The binder, a nanobody, covers a helical surface of an ECF-subfamily RNA polymerase sigma-70 factor from Eubacterium, where hydrophobic side chains lie among charged and aromatic ones. All structures and binding effects described here are inferred by computation, not observed.

Target sequence: MADLNLVVRSRQGDREAFSQLYLEYKDSLYRYAWYKIGDPDYAMDAVSDTMLAALEQIGKLKNPKAFSTYLFRIHAASCSHYVKDVIKAKESEDLSEVESGLSANDGDFKALELREALAILNDVEKDIVLLSVSGFNSKEIAKVTGYTSGATRSKLSRALAKMRDFLEGKYEKQ

Starting nanobody: DVQLQESGGGLVQAGGSLRLSCAASGSISKLDIVGWWRQAPGKEREFVARIDLFGIILLADSVKGRFTISIDSAENTLALQMNRLKPEDTAVYYCFAERFGGYWGQGTQVTVSS

Backbone model:
Amino acid sequence: MADLNLVVRSRQGDREAFSQLYLEYKDSLYRYAWYKIGDPDYAMDAVSDTMLAALEQIGKLKNPKAFSTYLFRIHAASCSHYVKDVIKAKESEDLSEVESGLSANDGDFKALELREALAILNDVEKDIVLLSVSGFNSKEIAKVTGYTSGATRSKLSRALAKMRDFLEGKYEKQ
Amino acid sequence: DVQLQESGGGLVQAGGSLRLSCAASGSISKLDIVGWWRQAPGKEREFVARIDLFGIILLADSVKGRFTISIDSAENTLALQMNRLKPEDTAVYYCFAERFGGYWGQGTQVTVSS
């Protein structure tokens, strides 16, 4: 996932190397943030906060191979901050207006169903699922979340089954 | 914007098979949802099958055991393998994809004769 040369150079203060790491991770960081936070502007802010914090702390990263898990540990914390801000904003905003502003085509927006399916999960399960789609295997997810690889595989399987059951209900006839 | 193009439709006898393909202008692996809906004459568009970014596959009850949805990463295409076709499967089949908004293909006709 991470280019080790870029990580080593970034630890030595090479800002160009760090900019290249950002370009490698920005899409996966944004997808994680969008699904967890549910607001495009806050999701972008979370990505920015993550990269700033990662740059400030990269000198403490002892093993360059751990950069991806290091980065996403920071990112999970950044996103959790913004989840609280979304809760406050709900008191003053219509969530359907935000959804409408995201649609570029015929008004179908099935990604809301995916966010609703994620919302039935607890925070740990949600992070496990989102890390999986960010390209992490169970061993890497375990490092970010603090569980064993076996517990992570079990939790992922159960979380996906819960999401599948929820989503099937959206498509069944009465 | 994502542009979608279906292919593989046609006329087939009941009990036969067809394989539909959908080519996307961007990488399918970056999409949140990809799938197939269909519309028979005089009916509303109905769900057939989908895959999402979490790897969850859903199939309509009417096609379970007969249809299979898959992604061919090498060809960057979404496929629908339709086996044991029935006259009631006759419809225009639409490819659907989503990334921050939904996109539909123009559709491909599947006609199943008895």
């Amino acid at each position: 996932m991470a280019d080790l040369n870029l990580v080593v150079r970034s630890r030595q203060g090479d800002r160009e190397a760090f900019s290249q790491l950002y370009l490698e991770y920005k899409d996966s960081l944004y997808r994680y943030a969008w699904y967890k936070i549910g607001d495009p502007d806050y999701a972008m802010d979370a990505v920015s906060d993550t990269m700033l914090a990662a740059l400030e702390q990269i000198g403490k990263l002892k093993n360059p191979k751990a950069f991806s898990t290091y980065l996403f540990r920071i990112h999970a914390a950044s996103c959790s901050h913004y989840v609280k801000d979304v809760i406050k904003a709900k008191e003053s905003e219509d969530l359907s207006e935000v959804e409408s502003g995201l649609s570029a085509n015929d008004g179908d927006f099935k990604a809301l169903e995916l966010r609703e399916a994620l919302a039935i999960l607890n925070d740990v399960e949600k992070d496990i699922v989102l890390l999986s789609v960010s390209g992490f295997n169970s061993k890497e997810i375990a490092k970010v979340t603090g569980y064993t690889s076996g517990a992570t595989r079990s939790k992922l399987s159960r979380a996906l089954a819960k999401m599948r059951d929820f989503l099937e209900g959206k498509y069944e006839k009465q | 914007d994502v542009q979608l193009q279906e292919s593989g439709g046609g006329l087939v006898q009941a009990g036969g098979s067809l394989r539909l393909s959908c080519a996307a202008s961007g990488s399918i692996s970056k999409l949140d949802i990809v799938g197939w809906w269909r519309q028979a004459p005089g009916k509303e568009r109905e769900f057939v099958a989908r895959i999402d970014l979490f790897g969850i596959i859903l199939l309509a009850d009417s096609v379970k055991g007969r249809f299979t949805i898959s992604i061919d990463s090498a060809e960057n295409t979404l496929a629908l393998q339709m086996n044991r076709l029935k006259p009631e499967d006759t419809a225009v089949y639409y490819c659907f994809a989503e990334r921050f908004g939904g996109y539909w293909g123009q559709g491909t006709q599947v006609t199943v004769s008895s």

Residues are numbered sequentially along each chain, not by an antibody scheme. Every mutation is in the binder, and each round is built on and compared with the running best, initially the starting nanobody.

## Round 1

In Leu58Ile + Glu98Leu + Phe100Arg, CDR2's Leu58 originally contacts the target's Leu167, Glu168 and Tyr171. In CDR3, Glu98 hydrogen-bonds to the backbone of target Lys110 and Ala111, and Phe100 meets target Tyr30 and Trp34. Predicted binding is reduced. The nanobody docks differently: Arg100 forms a salt bridge with target Asp41, but Ile58 and Leu98 have no lasting partners, which may outweigh that gain.

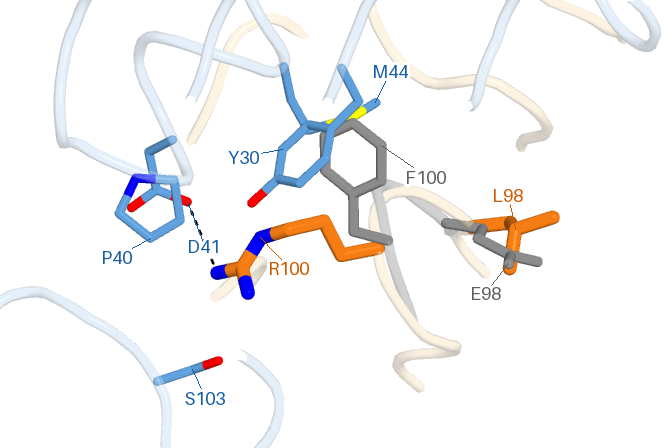
Phe100Arg and Glu98Leu with target Tyr30, Pro40, Asp41 and Met44, the old binder overlaid on the new pose (old side chains gray, new orange, target blue). These views use one predicted model apiece and draw its polar contacts as dashes; some don't hold up in repeat predictions, and the text doesn't count them.

## Round 2

Ile33Met + Ile57Met + Phe96Asp alters two neighbors of the target's Lys110: Ile33 in CDR1, which also touches target Leu114, and Phe96 in CDR3. Ile57 only grazes target Arg164. The combination is predicted to destabilize the complex severely, and no reliable pose emerges. Aspartate may be a poor substitute for a ring lying against the lysine's hydrocarbon stem.

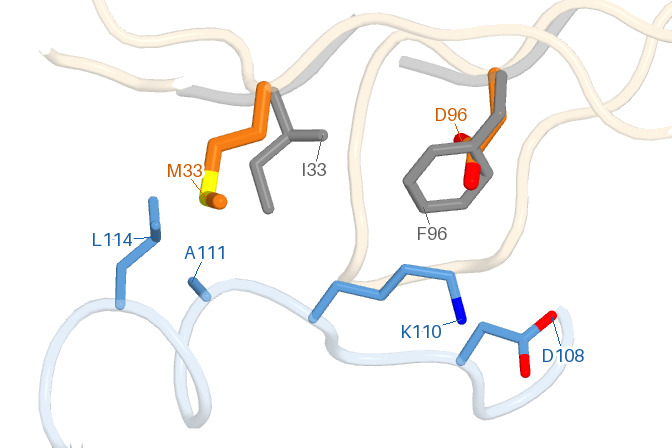
Ile33Met and Phe96Asp, overlaid on the earlier pose, with target Lys110, Ala111 and Leu114.

## Round 3

Phe54Asn + Ile57Tyr changes CDR2, where Phe54 nestles among the target's Leu114, Leu118, Val129, Leu130, Val133 and Met163, and Ile57 skims target Arg164. Predicted affinity is far lower. The variant cannot be placed with confidence, plausibly because a small polar amide leaves this hydrophobic patch uncovered.

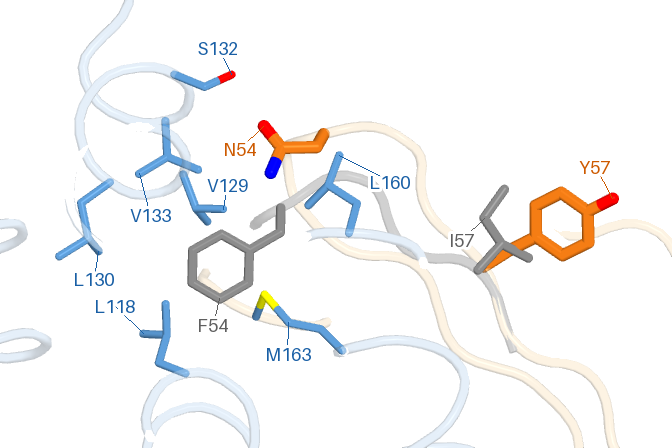
Phe54Asn and Ile57Tyr on the earlier pose, with target Leu118, Val129, Leu130, Val133 and Met163.

## Round 4

Ser29Leu + Ile56Leu replaces a CDR1 serine at the edge of the target's Arg31 and a CDR2 isoleucine resting on target Met163 and Arg164. The variant is predicted to bind much worse. Leu56 keeps both partners and Leu29 finds none. Elsewhere, binder Arg50 stops packing against target Tyr171, and Glu98 loses its hydrogen bond to target Lys110. The local contacts do not explain so large a loss.

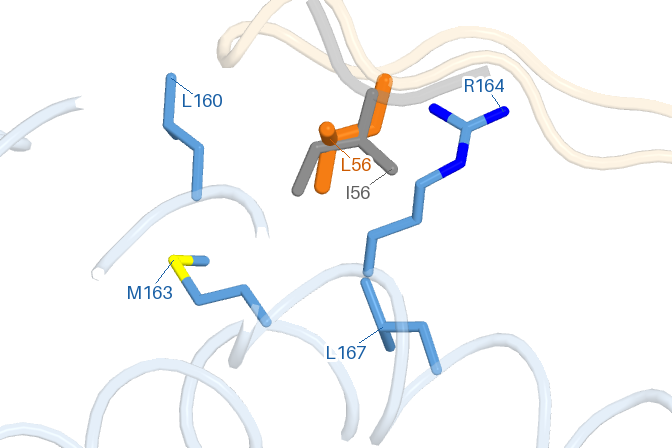
Ile56Leu with target Leu160, Met163, Arg164 and Leu167.

## Round 5

Phe54Asn + Glu98Asp + Gly102Ser removes the ring from the hydrophobic patch, shortens the glutamate that reaches target Lys110 and Ala111, and replaces a CDR3 glycine whose backbone pairs with that of target Asp108. These mutations are predicted to impair binding greatly, leaving the pose uncertain. As in round 3, an uncovered patch is a likely contributor.

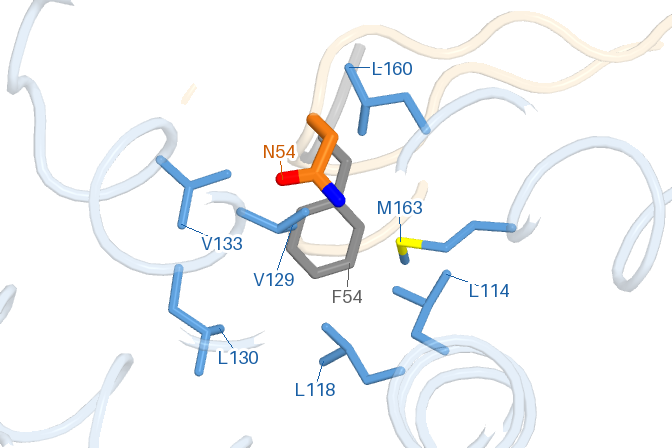
Phe54Asn on the earlier pose, with target Leu114, Leu118, Val129, Leu130, Val133 and Met163.

## Round 6

Ser29Phe + Leu58Trp puts aromatic rings in place of the serine near target Arg31 and the leucine on target Leu167, Glu168 and Tyr171. Predicted binding is sharply reduced, with no dependable docking. Tryptophan may be too bulky against this helix, though Phe29 could equally be responsible.

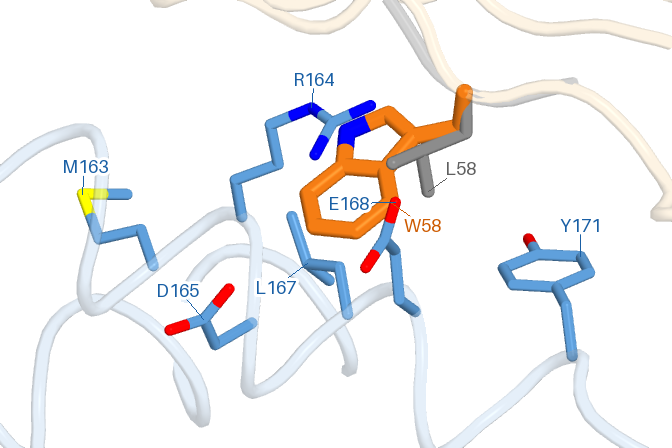
Leu58Trp on the earlier pose, with target Arg164, Leu167, Glu168 and Tyr171.

## Round 7

In Gly55Ile + Ile56Leu + Glu98Leu, CDR2's Gly55 starts without a stable partner, Ile56 lies on target Met163 and Arg164, and Glu98 bonds to the backbone of target Lys110 and Ala111. The set is predicted to stabilize the complex and becomes the running best.

The pose shifts. Ile55 packs against target Val133 and Leu160, Leu56 adds Leu160 to its partners, and Leu98 meets target Gly107 and Ala111. Binder Ser29 and Leu59 gain backbone hydrogen bonds to target Arg31 and Glu168, respectively, while Phe54 leaves target Leu114. Both new leucines appeared in earlier unfavorable combinations, so the added hydrophobic cover from Ile55 is an attractive explanation, although it is not tested alone.

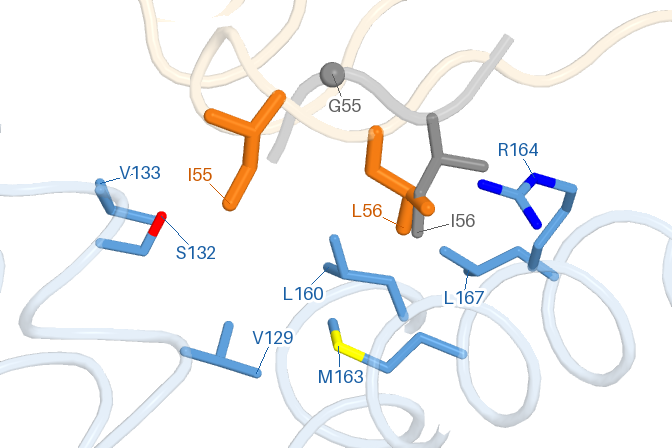
Ile56Leu and Gly55Ile with target Val133, Leu160, Met163 and Arg164.

## Round 8

Leu53Ser + Gly102Gln replaces a CDR2 leucine touching the target's Tyr35, Leu114 and Val133, and a glycine now just brushing target Gly107. Predicted affinity is much lower. In a shifted pose, Ser53 hydrogen-bonds to target Arg31 and Gln102 to the backbone of target Asp108 and Lys110, while binder Ile33 comes away from Lys110. The new polar bonds apparently cannot repay the lost nonpolar packing.

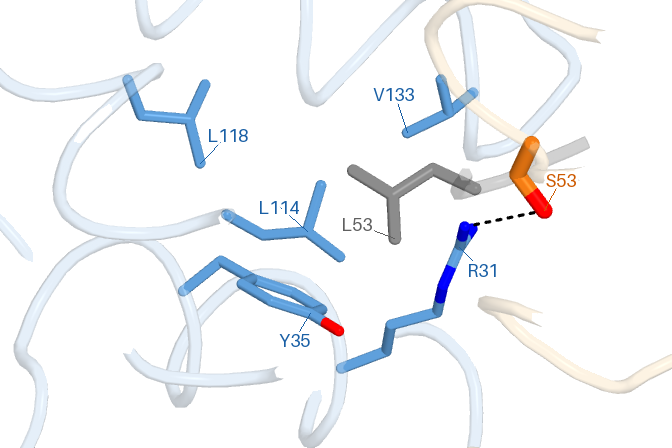
Leu53Ser with target Arg31, Tyr35, Leu114 and Val133.

## Round 9

In Ile57Tyr + Phe100Arg, Ile57 begins with a backbone hydrogen bond to target Arg164, and Phe100 leans on target Tyr30. The pair is predicted to improve binding, and both mutations are carried forward. Tyr57 preserves the bond, which needs no particular side chain, and Arg100 makes no persistent contact. The contacts offer no clear reason for the gain.

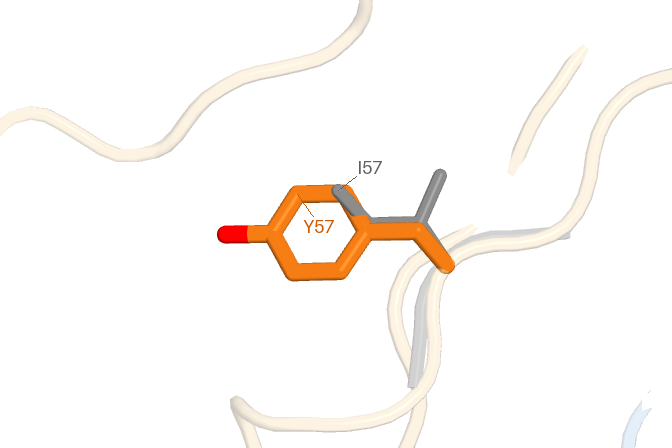
Ile57Tyr, with no target residue near enough to be drawn.

## Round 10

Ser29Glu + Leu56Asp + Phe96Trp affects the serine whose backbone bonds to target Arg31, the leucine on target Leu160, Met163 and Arg164, and the ring on target Lys110. This variant is predicted to bind far worse, and its placement is unresolved. Burying a carboxylate against leucine and methionine is probably costly, even with an arginine nearby.

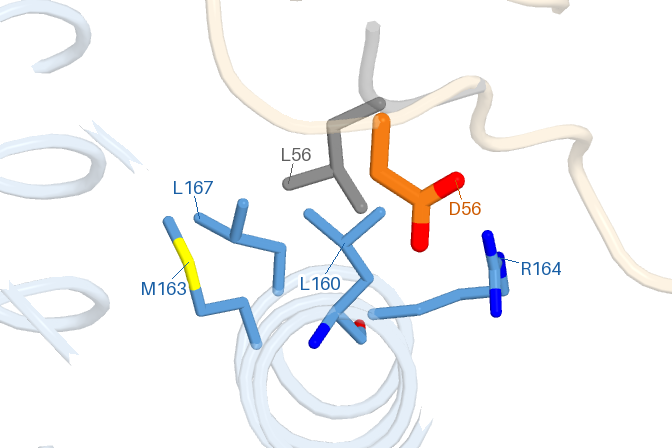
Leu56Asp on the earlier pose, with target Leu160, Met163, Arg164 and Leu167.

## Round 11

Phe54Asn + Arg99Gly changes a phenylalanine that now only grazes target Arg31 and a CDR3 arginine with no consistent partner. Predicted affinity is higher, making this the running best. Asn54 likewise skims Arg31 and Gly99 stays free, so the contacts leave the gain unexplained.

The contrast with rounds 3 and 5 is instructive. There, Phe54 filled the hydrophobic patch. Here it has already left, and binder Leu53, Ile55 and Leu56 cover much of that surface, which presumably makes the ring dispensable.

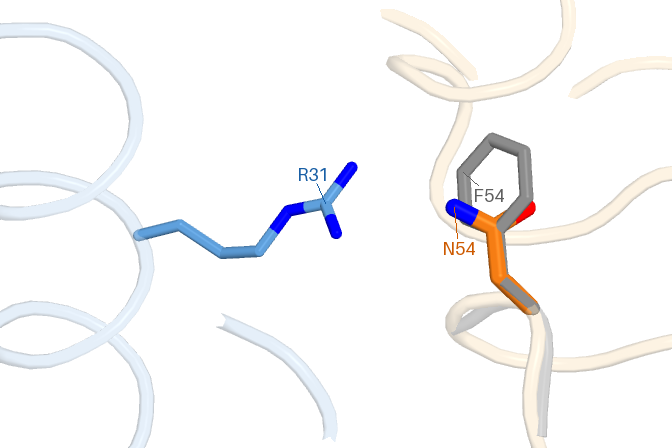
Phe54Asn with target Arg31.

## Round 12

Ile55Leu + Leu56Asn alters both residues on the target's Leu160; Ile55 also touches target Val133, and Leu56 target Met163 and Arg164. Predicted binding is greatly reduced, and no trustworthy pose is found. A polar amide at 56 seems the likelier cause, though the changed branching at 55 may matter too.

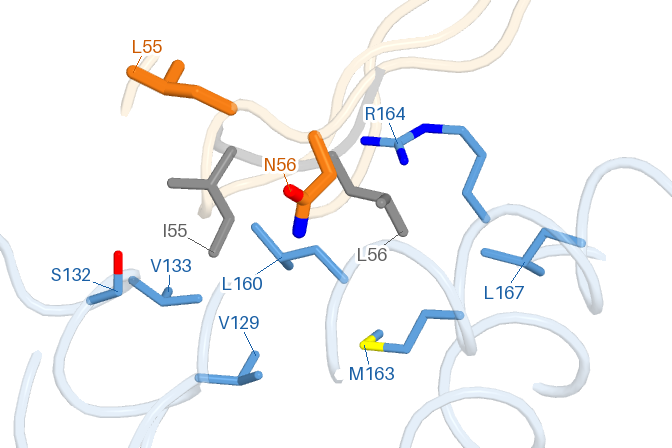
Leu56Asn and Ile55Leu on the earlier pose, with target Val133, Leu160, Met163 and Arg164.

## Round 13

Leu31Asp + Leu56Thr replaces a CDR1 leucine in marginal contact with target Arg31, together with the leucine on target Leu160, Met163 and Arg164. The pair is predicted to destabilize the complex strongly, with no settled binding mode. Threonine echoes aspartate and asparagine at 56, suggesting a need for a sizable nonpolar side chain, although each came with other mutations.

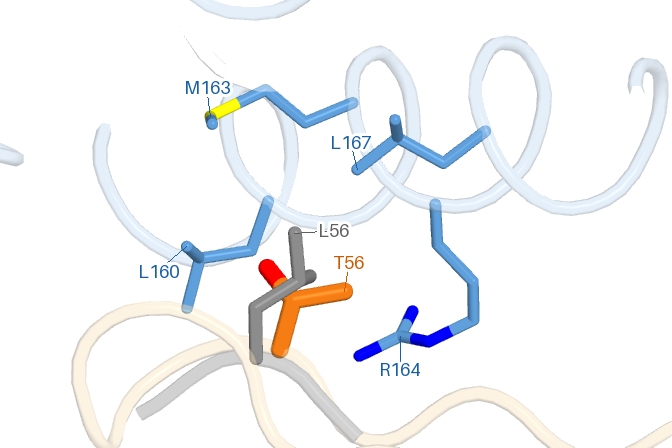
Leu56Thr on the earlier pose, with target Leu160, Met163, Arg164 and Leu167.

## Round 14

Leu31Phe + Leu53Ile again changes the leucine bordering target Arg31, along with the one against target Tyr35, Leu114 and Val133. The variant is predicted to bind worse. Phe31 stays peripheral and Ile53 keeps the same partners, so no lost contact accounts for this. Isoleucine's branch near the backbone may simply fit less well.

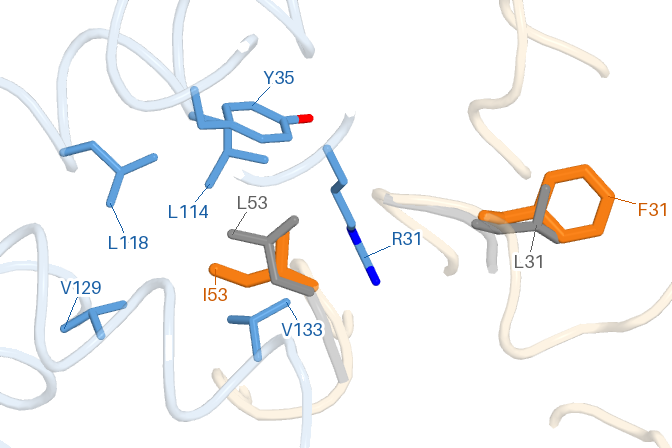
Leu53Ile and Leu31Phe with target Arg31, Tyr35, Leu114 and Val133.

## Round 15

Ile55Gln + Tyr57Pro + Leu98Asp changes the isoleucine on target Val133 and Leu160, the tyrosine whose backbone bonds to target Arg164, and the leucine on target Gly107 and Ala111. The mutations are predicted to impair binding severely, and the model yields no credible pose. Two nonpolar side chains become polar, and proline lacks a backbone NH and may distort the strand; any of these could contribute.

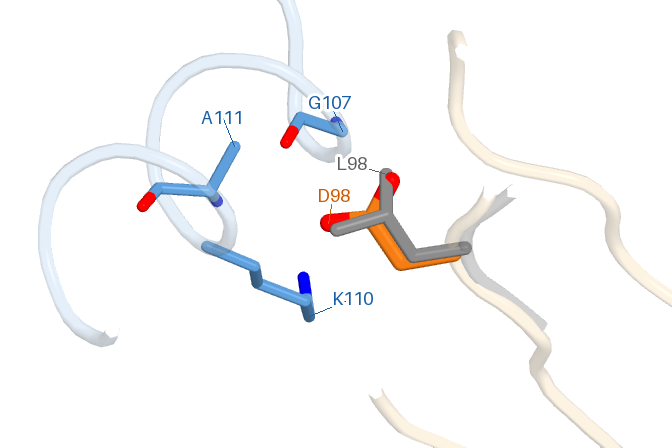
Leu98Asp on the earlier pose, with target Gly107, Lys110 and Ala111.

## The final design and its target

The best design overall comes from round 11 and carries Phe54Asn + Gly55Ile + Ile56Leu + Ile57Tyr + Glu98Leu + Arg99Gly + Phe100Arg. It is predicted to bind far better than the starting nanobody, with a confidently modelled interface.

Final nanobody: DVQLQESGGGLVQAGGSLRLSCAASGSISKLDIVGWWRQAPGKEREFVARIDLNILYLLADSVKGRFTISIDSAENTLALQMNRLKPEDTAVYYCFALGRGGYWGQGTQVTVSS

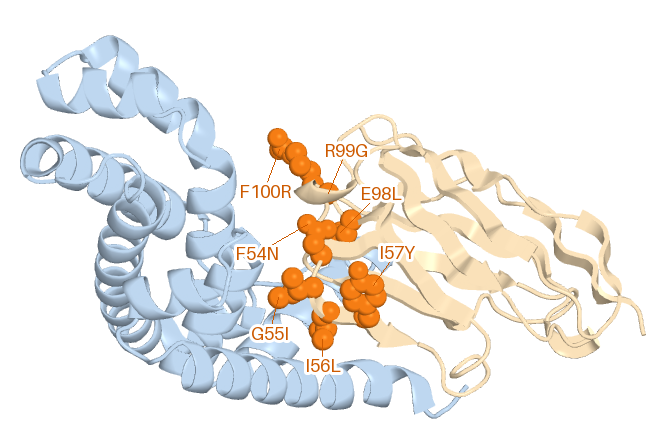
The final complex, with the target pale blue, the binder pale orange and side chains that differ from the start as orange spheres.

The predictions favor a hydrophobic CDR2, with Leu53, Ile55 and Leu56 covering the target's Tyr35, Leu114, Val133, Leu160 and Met163, and Leu58 against target Leu167. Nearby, binder Ile33, Trp37 and Phe96 surround target Lys110, Leu98 rests on target Gly107 and Ala111, and Phe47 meets target Tyr171.

Complementary charges complete the modelled interface: binder Asp32 pairs with target Arg31, Arg50 with target Glu113, and Lys64 with target Glu168. The backbone at binder positions 57 and 59 hydrogen-bonds to target Arg164 and Glu168.

Since every round combines mutations, preferences at single positions remain inferences. The predictions argue against polar side chains at 53, 55 and 56, proline at 57, aspartate at 96 or 98, and replacing Leu58. Position 54 appears to accept a polar residue only once its neighbors cover the target's hydrophobic patch.